# A nanobody against an archaeal PIN domain protein

The starting design is a nanobody that sits against a largely helical, acid-rich face of its target, a PIN domain protein from Archaea. All structures and binding outcomes here come from computer prediction, with none measured in the lab.

Target: MPSGNTKFLLDTYAWIEYFRGSSKGEIVNDLIDSEIIYTSIISIAELSDKYYRENLSEEWQDRYRFIVSESYIIQLSMEIAQRSGTRKWKLREENEDIGLADAMIIETAIQKKLTLVSGDPHFENLDNLLFLK

Starting nanobody: EVQLQASGGGLVQPGGSLRLSCAASGITYIINIMSWYRQAPGKQREVVATINSKGRAKYQDSVEGRFTISRDMAKNTVYLQMNSLKPEDTAVYFCNARSYYGGFREYWGQGTQVTVSS

Residues are numbered sequentially along each chain, not by an antibody scheme.

In the binder's CDR3, Tyr100 rests on the target's Asp62 and Phe66, while Tyr101 lies across target Tyr18, Gly21, Gly25, Glu26 and Asn29. The backbone of binder residues 101 to 103 hydrogen-bonds to target Tyr18 and Phe19. In CDR1, Ile30 touches the target's Asp33, and Asn32 meets its Tyr18 and Phe66. In CDR2, Asn52, Ser53 and Lys54 hydrogen-bond to the target's Glu70, Asp33 and Glu35 backbone, respectively.

Each trial changes the baseline, the best design so far, and is compared with it.

## Trial 1: Y101L

Q: What does Y101L do in CDR3?

A: Predicted stability stays about the same, and the baseline stands. Leucine keeps contact with target Tyr18 and Asn29 but loses the tyrosine's hydrogen bonds, including those to the target backbone at Gly21, Ser22 and Glu26. Binder Phe104 meanwhile settles against target Asp62. The lost bonds seem to contribute little on balance.

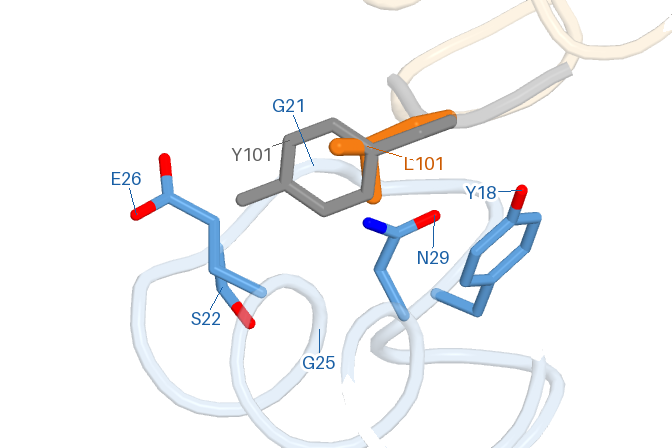
Y101L near target Tyr18, Glu26 and Asn29, with the old side chain gray, the new one orange and target residues blue. In every panel, a dashed line is a polar contact in that particular model; a bond that most other predictions lack is treated as absent in the text.

## Trial 2: I30V/K54I

Q: How does the design respond to I30V/K54I?

A: The pair is predicted to destabilize the complex greatly, and is dropped. Binder Ile30 touched target Asp33, and Lys54 bonded to the target's Glu35 backbone. The variant cannot be placed reliably, so its contacts are unknown. Losing a positive charge beside acidic residues is a plausible cause, though neither change is tested alone.

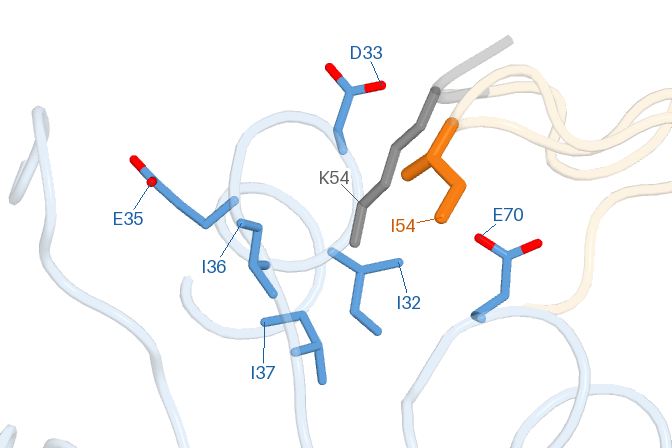
K54I near target Ile32, Asp33 and Glu35.

## Trial 3: I33T/Y100H/Y101F

Q: What follows from I33T/Y100H/Y101F?

A: The complex is predicted to be about as stable as before, so nothing is kept. Binder Thr33 loses what was only a glancing contact. His100 holds target Phe66 but leaves Asp62. Phe101 covers the same target surface as tyrosine without its hydrogen bonds, again suggesting that the hydroxyl is dispensable.

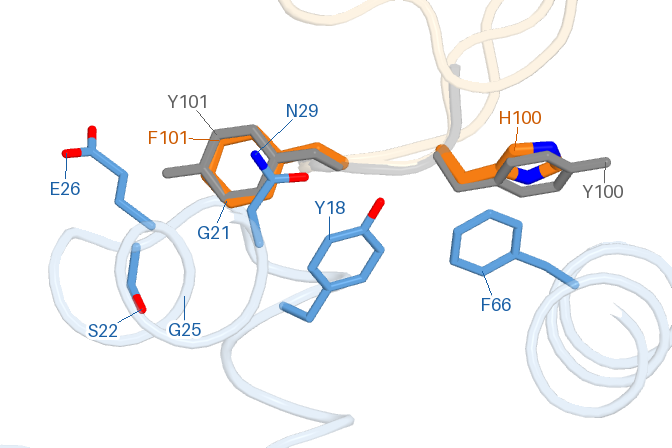
Y101F and Y100H near target Tyr18, Glu26, Asn29 and Phe66.

## Trial 4: F104K

Q: What happens when F104K puts a charge in CDR3?

A: This change is predicted to stabilize the complex, and joins the baseline. Phenylalanine only grazed the target's Asp62, whereas lysine lies against it and forms a salt bridge. Binder Tyr100 also gains contact with target Tyr18, while binder Asn52 loses its bond to target Glu70. Pairing opposite charges is the likely source of the gain.

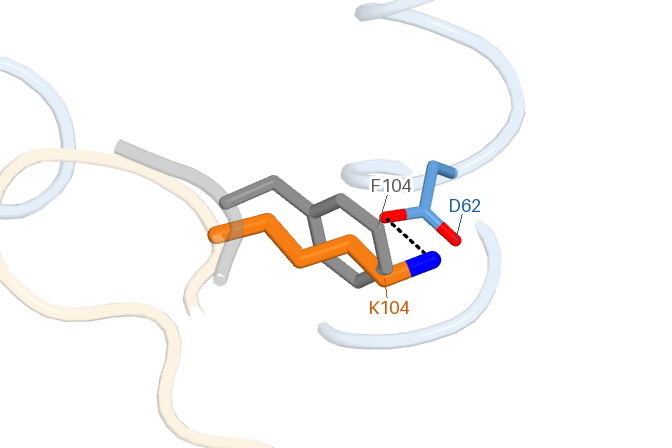
F104K beside target Asp62.

## Trial 5: Y100F/Y101L

Q: Where does Y100F/Y101L leave the design?

A: Predicted stability is essentially unchanged, and the baseline stays. Binder Phe100 keeps target Tyr18, Asp62 and Phe66 but loses Phe19. Leu101 covers the tyrosine's patch and retains the backbone bond to target Tyr18, and binder Asn52 regains its bond to target Glu70. Nonpolar bulk appears sufficient at both changed positions.

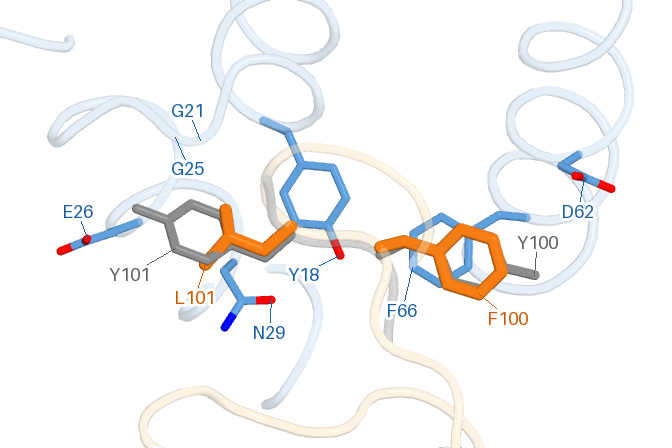
Y101L and Y100F near target Tyr18, Asn29, Asp62 and Phe66.

## Trial 6: N52Y/Y100V

Q: What is the effect of N52Y/Y100V?

A: Together they are predicted to destabilize the complex, and are set aside. Binder Tyr52 trades a bond to the target's Ser69 backbone and contact with Glu70 for packing against Phe66 and Ser69. Val100 no longer reaches target Tyr18. CDR2 picks up other contacts, but binder Tyr101 loses its bonds to target Tyr18 and Gly21, and binder Ile30 leaves target Asp33. Either change could have shifted the fit.

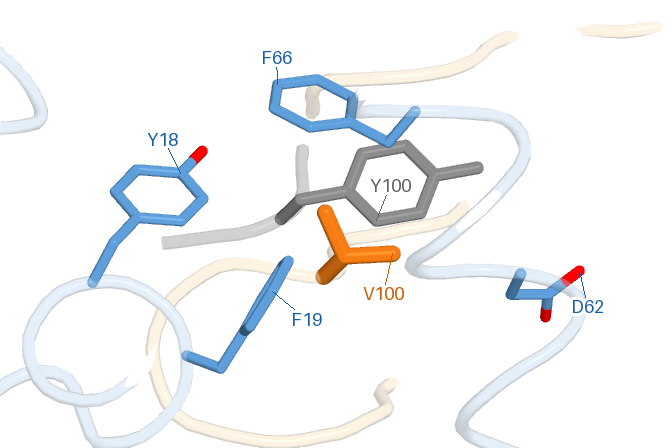
Y100V near target Tyr18, Phe19, Asp62 and Phe66.

## Trial 7: I30G/S99R/Y101L

Q: How does I30G/S99R/Y101L fare?

A: The combination is predicted to stabilize the complex, and all three changes carry forward. The contacts do not readily explain why. Binder Gly30 gives up target Asp33, and position 99 has no lasting contact as serine or arginine. Leu101 keeps the tyrosine's packing and its backbone bond to target Tyr18, while binder Asn52 recovers its bond to target Glu70. Arginine may suit this acidic face from a distance, but its part is not isolated.

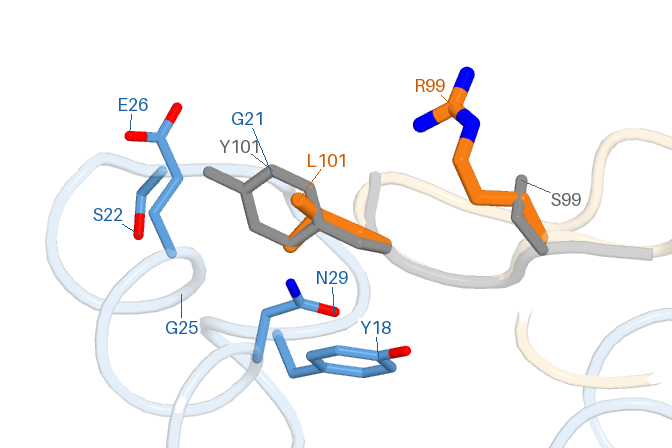
Y101L and S99R, with target Tyr18, Gly21, Glu26 and Asn29.

## Trial 8: G102M

Q: What comes of adding a side chain with G102M?

A: A large destabilization is predicted, and glycine stays. Binder Gly102 bonded backbone to backbone with target Tyr18; with methionine, no dependable binding arrangement emerges. So close an approach may leave no room for a side chain, or may need backbone angles that favor glycine.

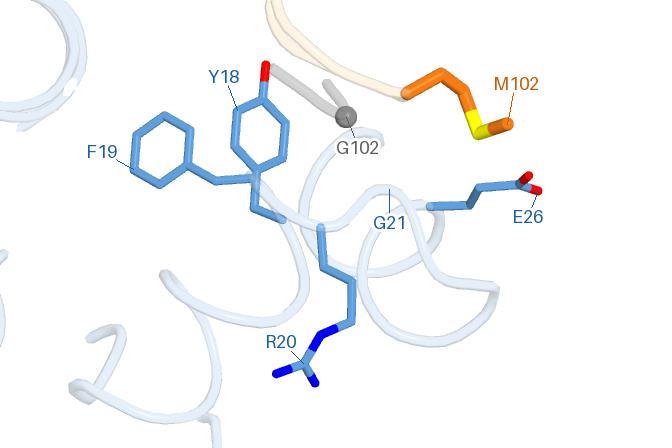
G102M near target Tyr18, Phe19 and Arg20.

## Trial 9: N52D/R56F/L101R

Q: What do N52D/R56F/L101R do together?

A: They are predicted to destabilize the complex severely, and are discarded. Binder Asn52 bonded to target Glu70, Arg56 brushed target Val68 and Ser69, and Leu101 covered the patch by target Tyr18. The variant's position is too uncertain to read contacts from. Aspartate could repel that glutamate, and arginine could fit the leucine's site poorly, but the effects cannot be separated.

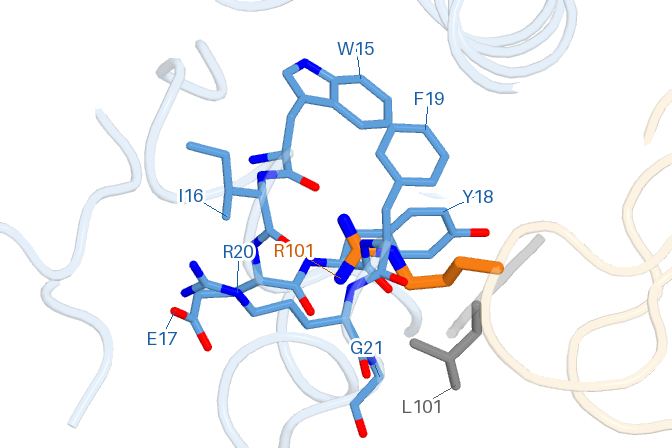
L101R near target Tyr18, Phe19 and Gly21, with the variant laid onto the earlier design's pose.

## Trial 10: Y29H

Q: What does Y29H do in CDR1?

A: The change is predicted to neither stabilize nor destabilize the complex appreciably, so tyrosine remains. In this baseline, binder Tyr29 lies against target Glu26 and hydrogen-bonds to it, while histidine only skims it. That contact seems to matter little at this stage.

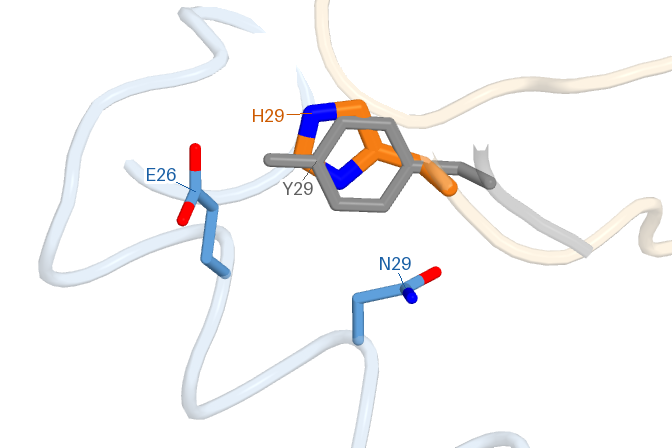
Y29H near target Glu26 and Asn29.

## Trial 11: G102T

Q: How does G102T compare with the baseline?

A: Threonine is predicted to destabilize the complex sharply, and is not kept. As with methionine, the binder finds no convincing placement, where Gly102 had bonded to the target's Tyr18 backbone. A much shorter side chain giving the same result suggests that this position needs glycine itself.

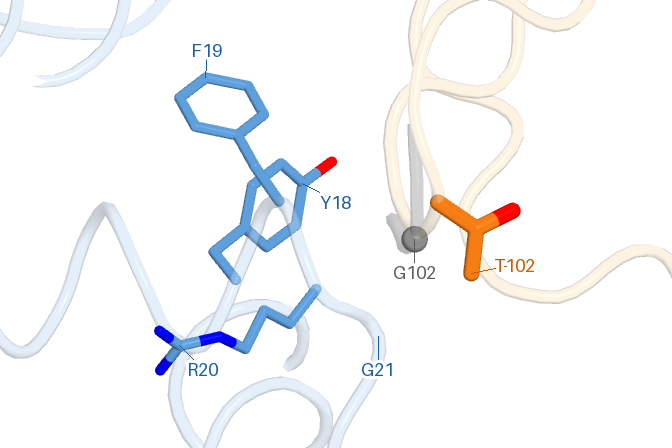
G102T near target Tyr18, Phe19 and Gly21.

## Trial 12: S53I/E106D

Q: What results from S53I/E106D?

A: The pair is predicted to stabilize the complex and enters the baseline. Binder Ser53 had come to sit only loosely by target Asp33 and Glu70; isoleucine fits against Asp33. Position 106 makes no regular contact either way. Binder Tyr29 gains bonds to target Asp30 and the Glu26 backbone, and binder Arg56 to the target's Ser69 backbone. Closer seating of CDR1 and CDR2 may explain the gain, though neither change can claim it alone.

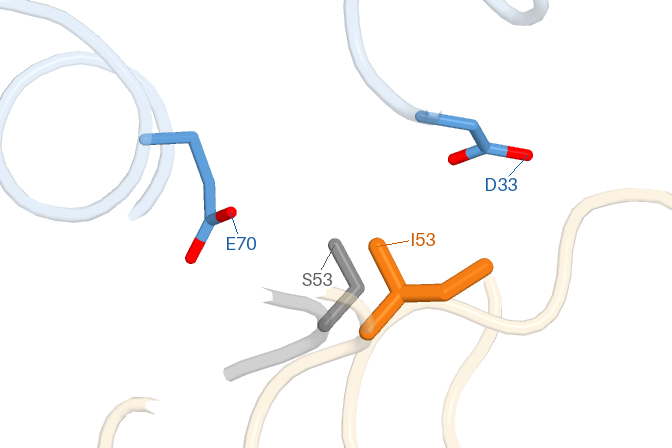
S53I near target Asp33 and Glu70.

## Trial 13: Y29M/R56N

Q: What happens with Y29M/R56N?

A: Destabilization is predicted, and the baseline holds. Binder Tyr29 bonded to target Glu26, Asn29 and Asp30, and Arg56 to the target's Ser69 backbone. Neither replacement stays in touch with the target. Methionine lacks the hydroxyl and asparagine lacks the reach and charge, so either could contribute.

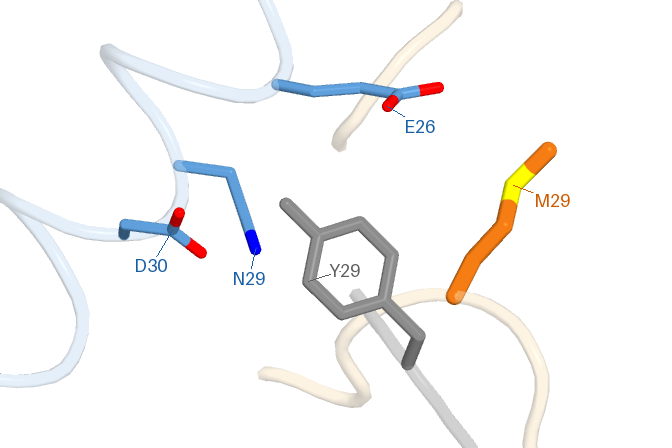
Y29M near target Glu26, Asn29 and Asp30.

## Trial 14: Y29D/L101Y/K104H

Q: What should we expect of Y29D/L101Y/K104H?

A: The set is predicted to destabilize the complex greatly, and is dropped. Binder Asp29 replaces the tyrosine's hydrogen bonds with a negative charge close to target Glu26, Asp30 and Asp33. His104 meets target Asp62 with a hydrogen bond instead of a salt bridge. Tyr101 restores its old bonds, and binder Arg98, Tyr100 and Gly102 gain interactions too. Repulsion and the loss of the lysine probably outweigh these additions.

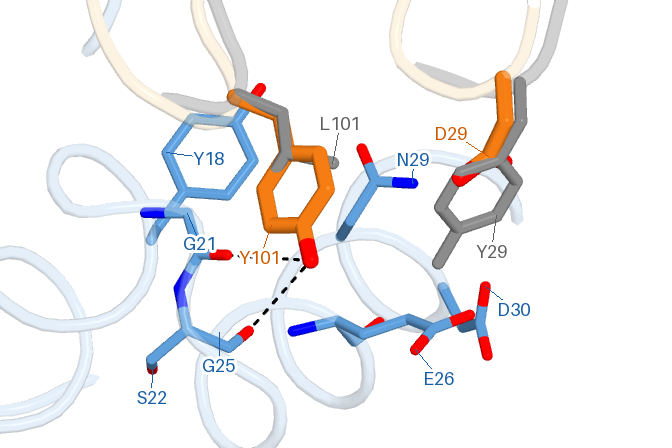
L101Y and Y29D near target Tyr18, Glu26, Asn29 and Asp30.

## Trial 15: G30L/R56K/Y100F

Q: How does the design take G30L/R56K/Y100F?

A: Predicted stability falls steeply, and none is kept. Binder Leu30 just reaches target Asp33, where glycine skimmed target Asn29, and neighboring Tyr29 loses its hold on target Glu26 and Asp30. Lys56 lacks the arginine's bond to target Ser69. Phe100 keeps the tyrosine's contacts and adds target Asp62. Since Y100F was tolerated in trial 5, the other changes are likelier causes.

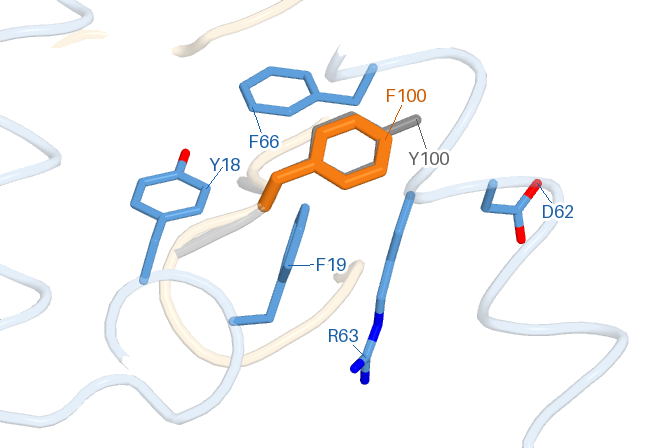
Y100F near target Tyr18, Phe19, Asp62 and Phe66.

## Trial 16: Y29W/I53T

Q: What is the result of Y29W/I53T?

A: These changes are predicted to destabilize the complex heavily, and the baseline stays. Binder Trp29 keeps none of the tyrosine's contacts with target Glu26, Asn29 and Asp30, so an aromatic ring alone does not preserve them here. Thr53 only brushes target Asp33, where isoleucine sat firmly. Both losses may count.

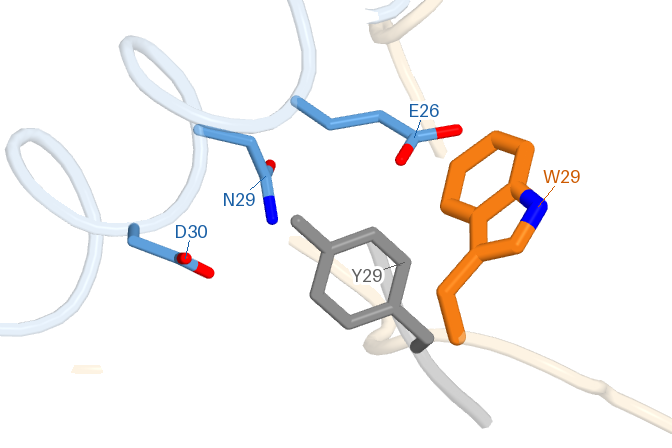
Y29W near target Glu26, Asn29 and Asp30.

## Trial 17: N52K

Q: What does N52K bring to CDR2?

A: Little change in stability is predicted, so asparagine stays. Lysine turns the hydrogen bond with target Glu70 into a salt bridge and also bonds to target Ser69. However, binder Arg56 loses its own bond to that serine, and binder Tyr100 leaves target Phe19. The gains and losses may cancel.

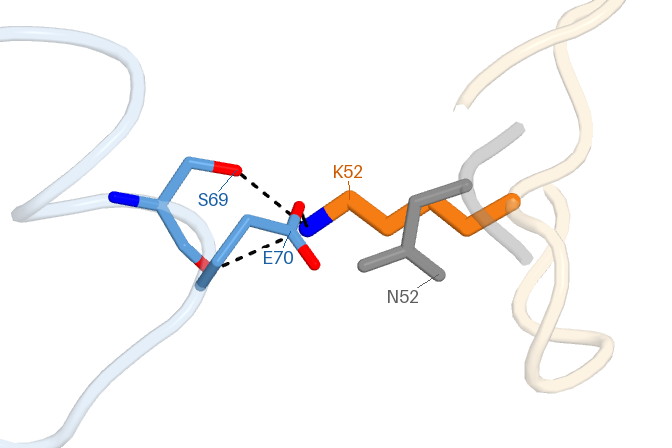
N52K beside target Ser69 and Glu70.

## Trial 18: G30F/G102N/G103L

Q: What follows when G30F/G102N/G103L replaces three glycines?

A: The complex is predicted to be strongly destabilized, and the glycines remain. Binder Gly30 lay lightly by target Asn29, while Gly102 and Gly103 bonded to the target backbone at Tyr18 and Phe19. The variant has no trustworthy placement. Given trials 8 and 11, replacing Gly102 could be enough, so little can be concluded about the other two.

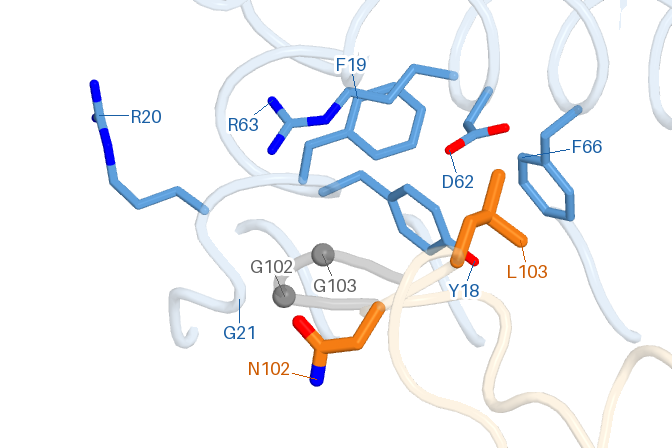
G102N and G103L near target Tyr18, Phe19 and Phe66, with the variant laid onto the earlier design's pose.

## The final design

The best design is the baseline from trial 12, carrying I30G/S53I/S99R/Y101L/F104K/E106D. It is predicted to form a far more stable complex than the start, with moderate confidence in the modelled interface.

Final nanobody: EVQLQASGGGLVQPGGSLRLSCAASGITYGINIMSWYRQAPGKQREVVATINIKGRAKYQDSVEGRFTISRDMAKNTVYLQMNSLKPEDTAVYFCNARRYLGGKRDYWGQGTQVTVSS

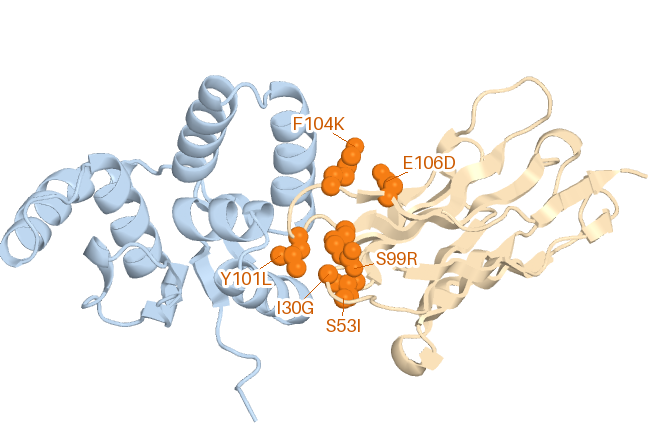
The whole final complex, with the target pale blue, the binder pale orange and side chains that differ from the start as orange spheres.

## What this target wants

The predictions favor a CDR3 backbone lying directly against the target's Tyr18 and Phe19, with glycine at binder position 102 and probably 103. Binder position 100 suits a ring against target Phe66, and 101 accepts leucine, phenylalanine or tyrosine. Lysine at 104, paired with target Asp62, is the only predicted gain traced to a single change.

Around that core, the favored binder has Tyr29 bonding to target Glu26, Asn29 and Asp30, with glycine beside it at 30. It sets Ile53 against target Asp33 and has a hydrogen-bond donor, asparagine or lysine, at 52 facing target Glu70. Lys54 and Arg56 reach the target backbone. Support for these choices comes mostly from combined changes, and binder Asn32, which meets target Tyr18 and Phe66, is never varied.

The predictions argue against a side chain at binder position 102, negative charges facing the target's acidic residues, and giving up the basic side chains that engage it. Extra hydrogen bonds or salt bridges are not automatically favored, especially when they displace existing contacts.